# Nanobody side chains at a mixed apolar and charged site on a thioesterase domain

A surface that sets leucines beside charged residues poses an awkward chemical problem. A binder must cover hydrocarbon closely enough to displace water without stranding a charged group that loses its hydration. Such a site occurs on the target considered here, a thioesterase domain-containing protein from a Syntrophomonadaceae bacterium, and the binder is a 117-residue nanobody. All structures and binding outcomes below are computed predictions, not measurements.

Target sequence: MRDIPVLKTTSINLKHLGVGNVGIEMMVAKEFENSRGVLHGGLIATLADTAMGLSMLTLDFRGVTLELNINYLAPVQIGAKLTAQGQVLHAGTNTLIAEASVYNDEQVLVAKSRGTFFRSKR

Starting nanobody: QVQLVESGGGLVQAGGSLRLSCAASGIDLSQSITAWYRQDPGKQRALVARILVTGQTKYDDSVKGRFTISRDNAKNTVHLQMNSLKPEDTAVYYCNALDLLGMGEYWGQGTQVTVSS

In silico complex, binder last:
Amino acid sequence: MRDIPVLKTTSINLKHLGVGNVGIEMMVAKEFENSRGVLHGGLIATLADTAMGLSMLTLDFRGVTLELNINYLAPVQIGAKLTAQGQVLHAGTNTLIAEASVYNDEQVLVAKSRGTFFRSKR
Amino acid sequence: QVQLVESGGGLVQAGGSLRLSCAASGIDLSQSITAWYRQDPGKQRALVARILVTGQTKYDDSVKGRFTISRDNAKNTVHLQMNSLKPEDTAVYYCNALDLLGMGEYWGQGTQVTVSS
Repeated sequence: MRDIPVLKTTSINLKHLGVGNVGIEMMVAKEFENSRGVLHGGLIATLADTAMGLSMLTLDFRGVTLELNINYLAPVQIGAKLTAQGQVLHAGTNTLIAEASVYNDEQVLVAKSRGTFFRSKR
Repeated sequence: QVQLVESGGGLVQAGGSLRLSCAASGIDLSQSITAWYRQDPGKQRALVARILVTGQTKYDDSVKGRFTISRDNAKNTVHLQMNSLKPEDTAVYYCNALDLLGMGEYWGQGTQVTVSS
């Protein structure tokens, strides 16, 4: 999976912050199009990982991704608005499990992800 | 360009109070985890107080009950109210912000607090 810094700096808005959960949104820009005219799957995975990472930061859990699984359920067209909902499922001393759901602007689930994170020392 | 600027440090007698301020530009502190750290002479920076994006606060045991961290989202500032100051609170105090969206961590230049006996 490619790290795409533009995803983090230009198009993401924070919609909701809770305890162990977040909602974020992103507009799909043309530069993220793959060769078939739809959003590059790596960008969807990055958005899901970001939502999970933010959800764990609301619990003061700062960590690195150990494992990320994602299922792509529908294509995403350029110009769509994506919403990602991140939620912590389990927070242990050194490991955290979270999930993310990514929806399009018609509220269709376009991806579902789960990740395992390891606590970084500060 | 992200910038954190501390102010409010100085010399104060033991038992006195100071209020530190950190003004941020280039990031939104309402979407950041912000903290105050201090560095004693010859030691590494140590956490003093942290405020989460949810408003939840955490304090080092040595300052609990004496120091209060707060954030003013309208002014994009974070503050540390330091009461009942002791000579061992003498240090350079640093503002720290972790921007959740950019995942960047930023530090101020520090402000000196000196507590005399």

Numbering is sequential along each chain and follows no antibody scheme. At the outset, the nanobody's Gln31 and Ile33, in CDR1, lie against target Leu14 and Leu57, respectively. In CDR2, Arg50 and Lys58 form salt bridges with target Asp60, Leu52 rests on that same aspartate, and Val53 meets target Leu17. In CDR3, Leu98 contacts target Arg62, Leu100 covers target Leu54 and Leu57, and Met103 also reaches Leu57.

Every swap is made in the nanobody. Each variant is built on and compared with the template, meaning the best design up to that point.

## p.Leu98Phe

With p.Leu98Phe in CDR3, the modelled interface improves. The leucine lies against target Arg62, whereas the phenylalanine reaches Leu57 on the target helix, and the nanobody's Ile33 gives up its own packing there. The broad ring probably covers this apolar surface more effectively. The variant becomes the template.

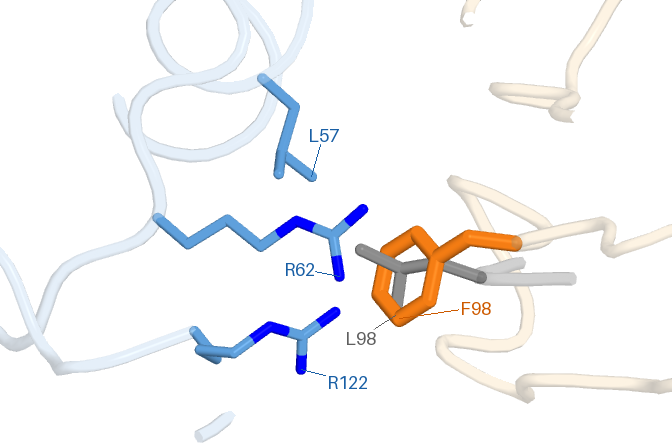
The p.Leu98Phe swap near target Leu57, Arg62 and Arg122, with the old side chain in gray, the new one in orange and target residues in blue. Each close-up shows one of several predicted models, with close polar atoms joined by dashes; some don't hold up in repeat predictions, and the text doesn't count them.

## p.Thr54Val/p.Gln56Ile/p.Leu100Ile

This variant outperforms the template in silico. In CDR2, Thr54 contacts target Val19, while its replacement meets target Leu17, Gly18 and Thr58. Ile56 grazes target Val19, where the glutamine has no lasting partner, and Ile100 in CDR3 retains target Leu54 and Leu57. Trading polar groups for hydrocarbon plausibly suits this largely apolar patch, although no swap can be credited alone. All three are carried forward.

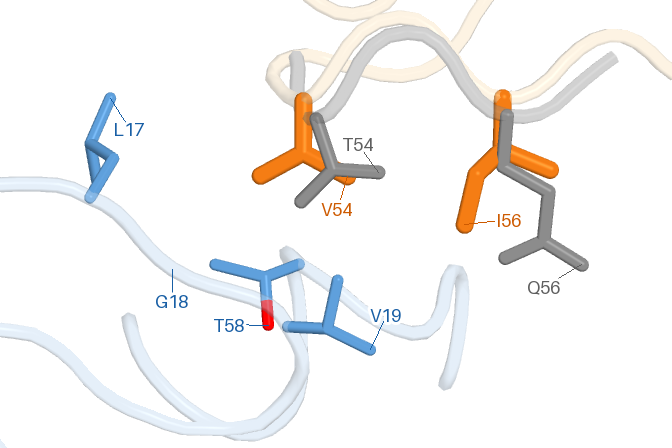
The p.Thr54Val and p.Gln56Ile swaps with target Leu17, Gly18, Val19 and Thr58.

## p.Val53Pro

The p.Val53Pro swap is predicted to impair binding severely. Val53 rests on target Leu17 in the template, but the proline variant cannot be placed reliably on the target. Proline removes a backbone NH and restricts torsion, so it may distort CDR2. Valine stays.

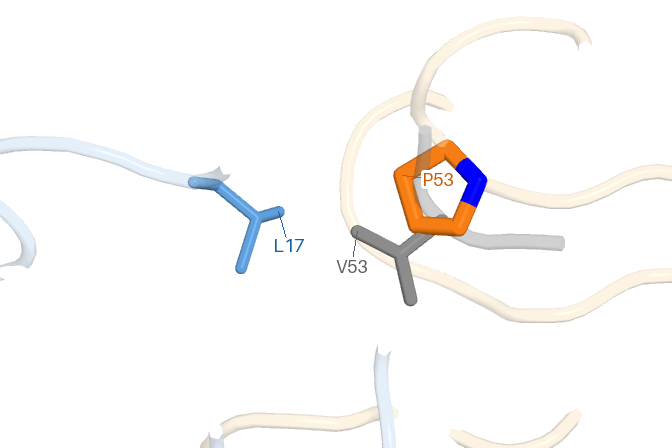
The p.Val53Pro swap beside target Leu17.

## p.Val54Ser

On introducing p.Val54Ser, the modelled interface deteriorates sharply. Valine fits against target Leu17, Gly18 and Thr58, whereas serine leaves the binding arrangement uncertain. Since earlier designs accommodate threonine here, a hydroxyl alone is unlikely to be the problem, and the loss of branched bulk is a better candidate. The template is unchanged.

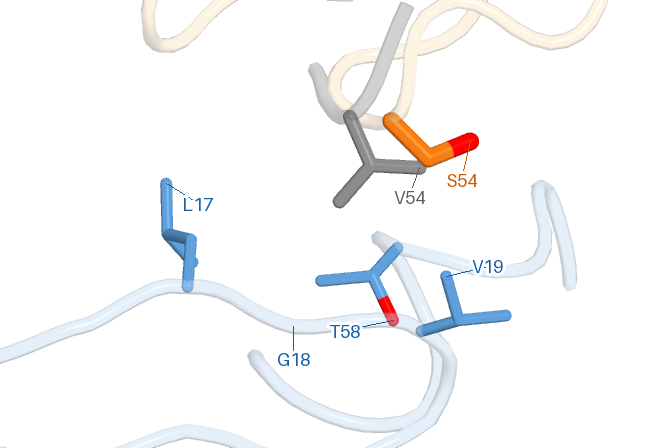
The p.Val54Ser swap among target Leu17, Gly18, Val19 and Thr58.

## p.Val53Ser/p.Lys58Pro/p.Leu101Ile

Together, these swaps are predicted to be strongly deleterious. They alter the residues that contact target Leu17 (Val53), pair with target Asp60 (Lys58) and cover target Leu14 and Leu54 (Leu101). No dependable complex emerges, so the effects of lost hydrocarbon, lost charge and altered shape cannot be separated. None is retained.

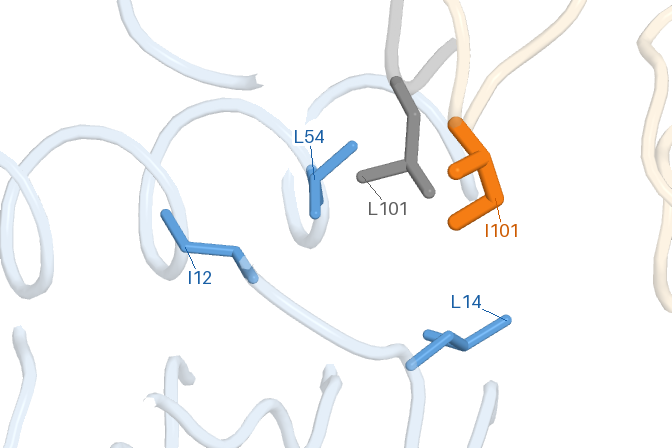
The p.Leu101Ile swap with target Ile12, Leu14 and Leu54.

## p.Met103Glu/p.Gly104Val

This CDR3 pair is predicted to boost binding. Met103 only brushes target Arg2 and Leu57, whereas Glu103 forms a salt bridge with target Lys8. Position 104 makes no persistent contact as either residue, and the nanobody's Val54 gains target Val19. The ion pair may help, but so may valine's restriction of a flexible loop. Both swaps enter the template.

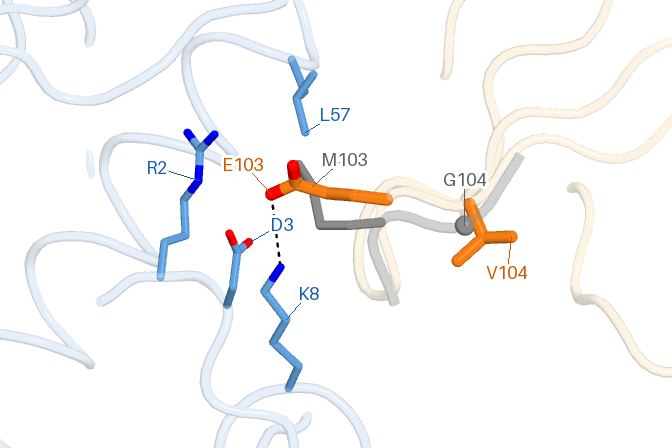
The p.Met103Glu and p.Gly104Val swaps with target Arg2, Asp3, Lys8 and Leu57.

## p.Ile33Thr/p.Gly102Ser/p.Glu105Asp

The modelled interface improves with these three swaps. In CDR3, the salt bridge from position 105 moves from target Lys121 to Arg62 as the acid shortens, while position 102 remains without a regular partner. In CDR1, Ile33 skims target Leu57, Asp60 and Arg62, and Thr33 skims only Asp60. Elsewhere, the nanobody's Ile100 takes up target Leu17 as Val53 releases it.

Pairing with Arg62 could offset that arginine's proximity to the nanobody's positive Arg50, although the swaps are not tested apart. The variant becomes the template.

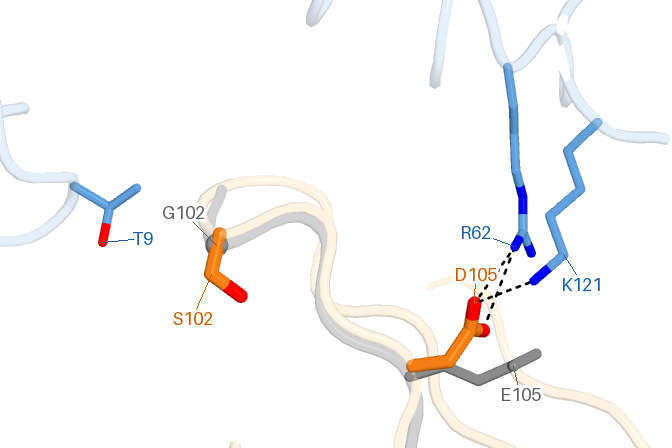
The p.Glu105Asp and p.Gly102Ser swaps with target Thr9, Arg62 and Lys121.

## p.Leu101Ile/p.Asp105Phe

This combination underperforms the template in silico. Leu101 spans target Leu14 and Leu54, but isoleucine, which branches nearer the backbone, keeps only Leu54. Phe105 lies against target Arg62 in place of the aspartate's salt bridge. Either the shorter apolar reach or the missing charge could be responsible, and neither swap is kept.

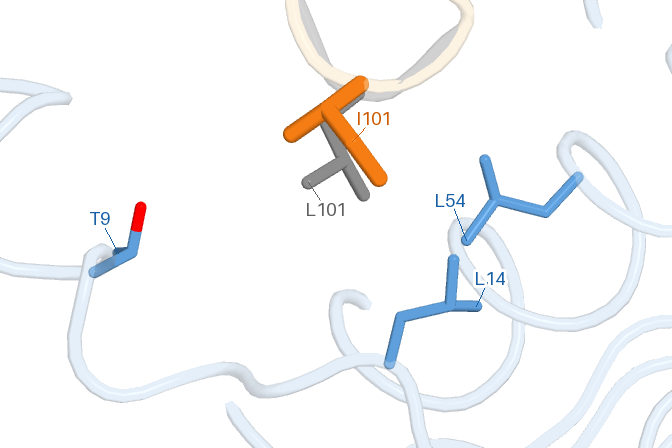
The p.Leu101Ile swap with target Thr9, Leu14 and Leu54.

## p.Arg50Ile/p.Leu101Asn/p.Glu103Tyr

These swaps are predicted to diminish binding greatly. In the template, Arg50 pairs with target Asp60, Leu101 covers target Leu14 and Leu54, and Glu103 now rests on target Leu57. The variant has no trustworthy placement. Removing a salt bridge and bringing an amide to a leucine patch are both plausible costs, and the template stands.

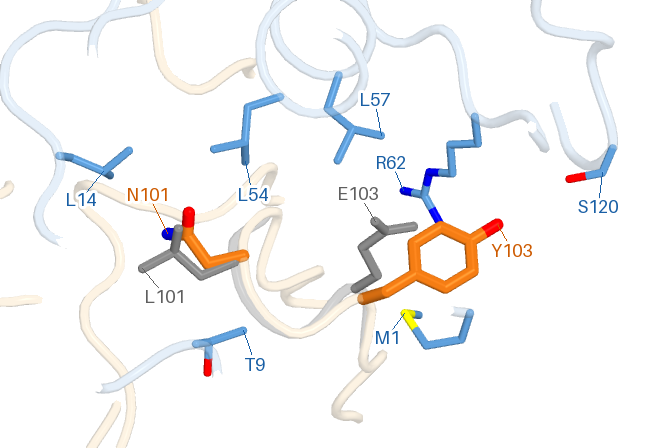
The p.Glu103Tyr and p.Leu101Asn swaps near target Leu14, Leu54, Leu57 and Arg62, with the variant laid onto the earlier design's pose.

## p.Leu52Trp/p.Lys58Tyr/p.Phe98Leu

A steep deterioration of the modelled interface follows these swaps. The template's Leu52 and Lys58 both engage target Asp60, and its Phe98 contacts target Leu57 and Arg62. The variant's contacts cannot be assigned with confidence. Two bulky aromatics might crowd the aspartate while depriving it of a positive partner, and the return to Leu98 undoes an earlier gain. All three are discarded.

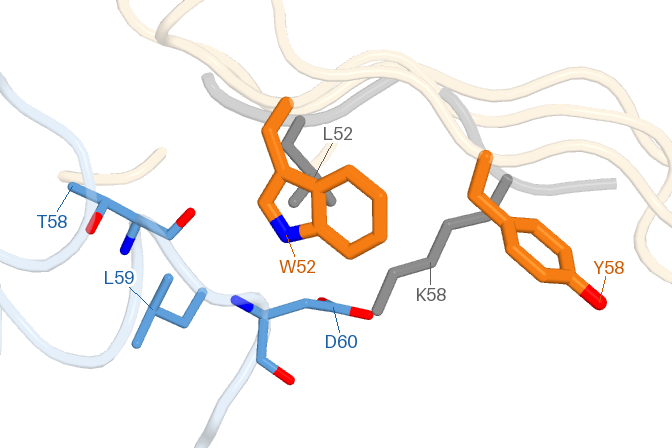
The p.Leu52Trp and p.Lys58Tyr swaps with target Thr58, Leu59 and Asp60.

## p.Glu103Gln

The p.Glu103Gln swap is predicted to be neutral. Acid and amide both lie against target Leu57, presumably through their shared methylene groups. The charge at 103 therefore seems dispensable in this template, despite its earlier pairing with target Lys8. Glutamate is retained.

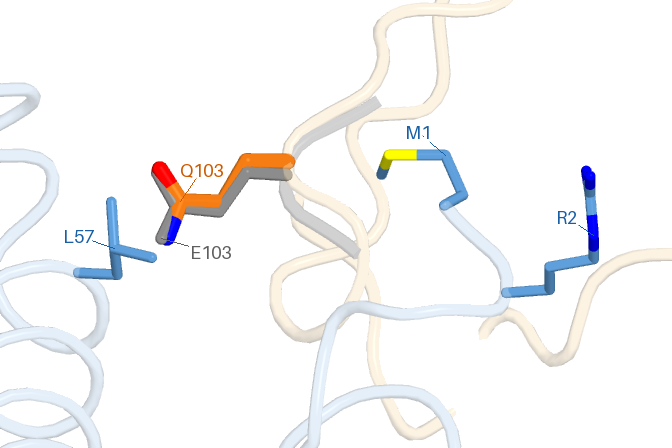
The p.Glu103Gln swap with target Met1, Arg2 and Leu57.

## p.Phe98Tyr/p.Leu101Pro

In silico, this pair underperforms by a wide margin. Tyr98 preserves the ring's contacts with target Leu57 and Arg62, but Pro101 loses target Leu54 and hardly reaches Leu14. The nanobody's Val54 also parts from target Thr58, and Ile100 from target Leu17. This pattern suggests that proline reshapes CDR3, though a cost from the tyrosine hydroxyl is not excluded. Neither swap is adopted.

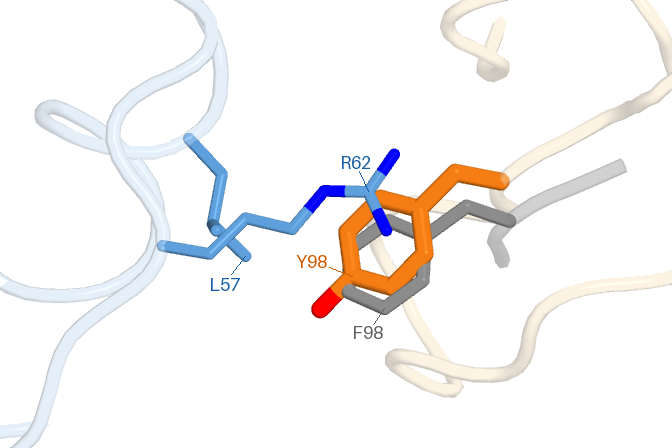
The p.Phe98Tyr swap beside target Leu57 and Arg62.

## p.Arg50Val

On its own, p.Arg50Val is predicted to impair binding. Arginine pairs with target Asp60 while sitting near the like charge of target Arg62, whereas valine makes no sustained contact. The nanobody's Lys58 loses its bridge to Asp60 as well. Arg50 thus appears to support a joint hold on the aspartate that outweighs any repulsion, and it stays.

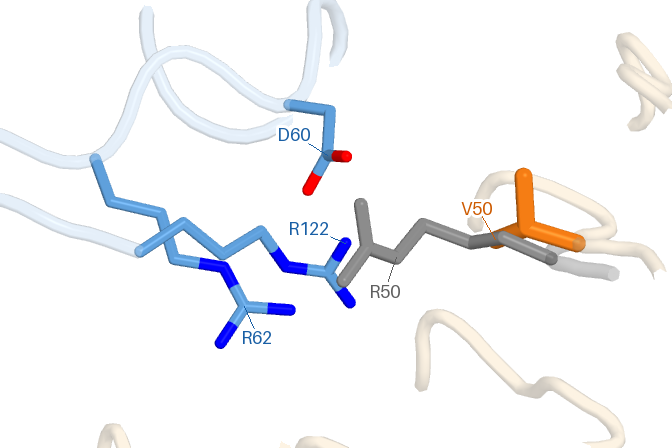
The p.Arg50Val swap with target Asp60, Arg62 and Arg122.

## p.Arg50Met/p.Lys58Ile/p.Asp105Tyr

This set is predicted to be highly deleterious. It removes both positive partners of target Asp60 and the negative partner of target Arg62, and no credible arrangement is found for the complex. Uncharged side chains probably cannot compensate these target residues for lost hydration. The template is kept.

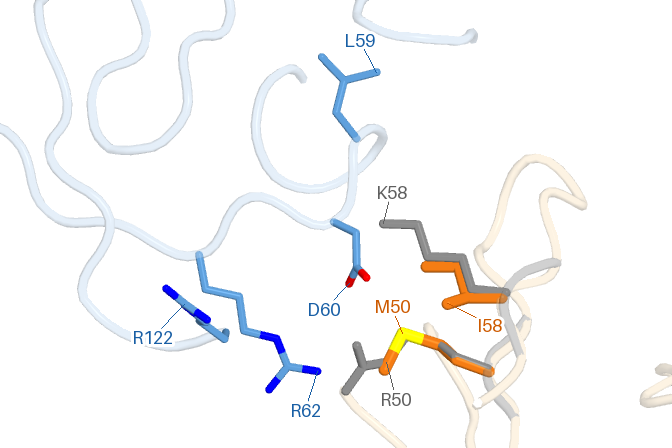
The p.Arg50Met and p.Lys58Ile swaps near target Leu59, Asp60, Arg62 and Arg122, with the variant laid onto the earlier design's pose.

## p.Thr34Ala/p.Lys58Gly/p.Ser102Thr

With these swaps, the modelled interface deteriorates substantially. Gly58 forfeits the salt bridge to target Asp60, position 34 in CDR1 stays out of steady contact, and Thr102 gains a glancing touch on target Ile4. The nanobody's Leu52 picks up target Leu59 and Val53 regains target Leu17, while Val54 leaves target Thr58 and Arg50 no longer sits near target Arg62. The new packing apparently fails to offset the losses, of which the lysine bridge is the leading suspect. The variant is set aside.

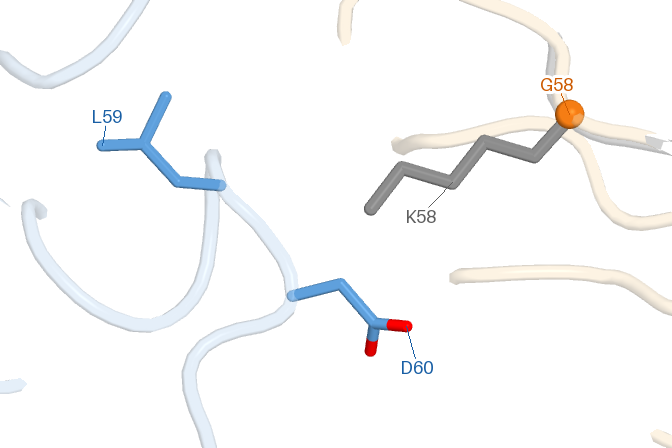
The p.Lys58Gly swap beside target Leu59 and Asp60.

## p.Phe98Trp/p.Asp105Asn

The pair is predicted to diminish binding considerably. Trp98 still contacts target Leu57 and Arg62, and the nanobody's Val54 gains target Leu17, but Asn105 has no stable partner in place of the bridge to Arg62. Because asparagine nearly matches aspartate in size, the lost charge is a likely factor, although the larger indole may also fit poorly. Neither swap is carried forward.

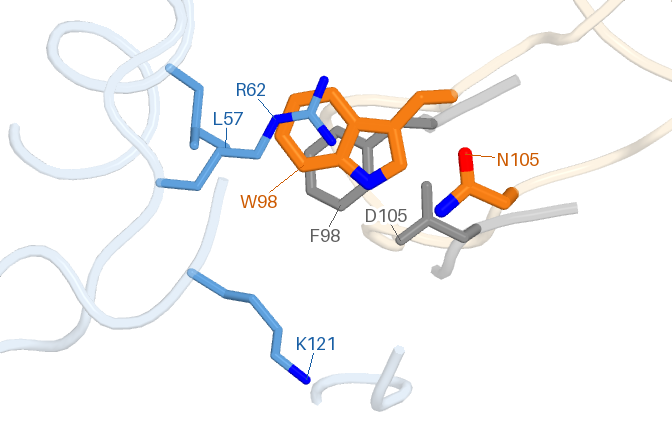
The p.Phe98Trp and p.Asp105Asn swaps with target Leu57, Arg62 and Lys121.

## p.Lys58Ile/p.Ser102Gln/p.Asp105Glu

This variant falls far short of the template, underperforming in silico. Glu105 preserves the salt bridge with target Arg62, and Gln102, like serine, has no consistent contact. The clear loss is at position 58, where isoleucine abandons target Asp60. This implicates the lysine without isolating it, and the template is unchanged.

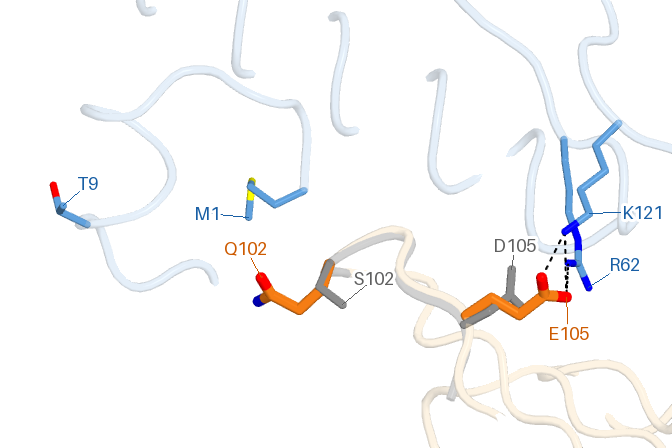
The p.Asp105Glu and p.Ser102Gln swaps with target Met1, Thr9, Arg62 and Lys121.

## p.Lys58Gly/p.Ile100Val

These two swaps are predicted to impair binding heavily. Glycine removes a partner of target Asp60, and valine shortens the side chain that spans target Leu17, Leu54 and Leu57. The complex is too uncertain to interpret. Since other variants lacking Lys58 fare similarly, the effect of valine remains unknown. Neither swap is retained.

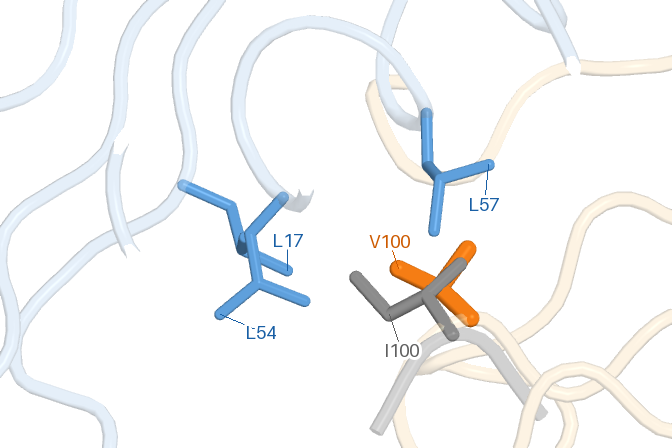
The p.Ile100Val swap with target Leu17, Leu54 and Leu57.

## The resulting design

The best design overall is the template established by p.Ile33Thr/p.Gly102Ser/p.Glu105Asp, which also carries p.Leu98Phe, p.Thr54Val/p.Gln56Ile/p.Leu100Ile and p.Met103Glu/p.Gly104Val. It greatly outperforms the starting nanobody in silico, and its interface is predicted with confidence.

Final nanobody: QVQLVESGGGLVQAGGSLRLSCAASGIDLSQSTTAWYRQDPGKQRALVARILVVGITKYDDSVKGRFTISRDNAKNTVHLQMNSLKPEDTAVYYCNAFDILSEVDYWGQGTQVTVSS

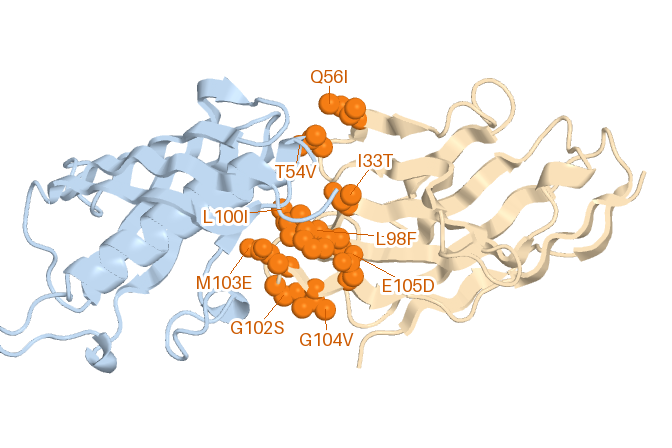
The whole final complex, with the target in pale blue, the nanobody in pale orange and side chains that differ from the start as orange spheres.

## What this target asks of a binder

The predictions favor close apolar cover of the target's leucines. In CDR3, Phe98 contacts target Leu57 and Arg62, Ile100 spans target Leu17, Leu54 and Leu57, and Leu101 reaches target Leu14 and Leu54. In CDR2, branched side chains suit the neighboring surface: Val53 and Val54 meet target Thr58, Val54 also covers target Gly18 and Val19, and Ile56 adds to Val19.

They also favor complementary charges, with the nanobody's Arg50 and Lys58 paired to target Asp60, Leu52 alongside them, and an acid at 105 facing target Arg62. The case for Arg50 rests on a single swap. Every variant lacking Lys58 is predicted to bind much less well, but each carries other changes, as do those lacking the acid at 105. Nanobody position 103 accepts glutamate or glutamine about equally.

The predictions argue most directly against proline at nanobody position 53, serine at 54 and valine at 50. Less directly, they discourage neutralizing 58 or 105, replacing Leu101, or extending the ring of Phe98.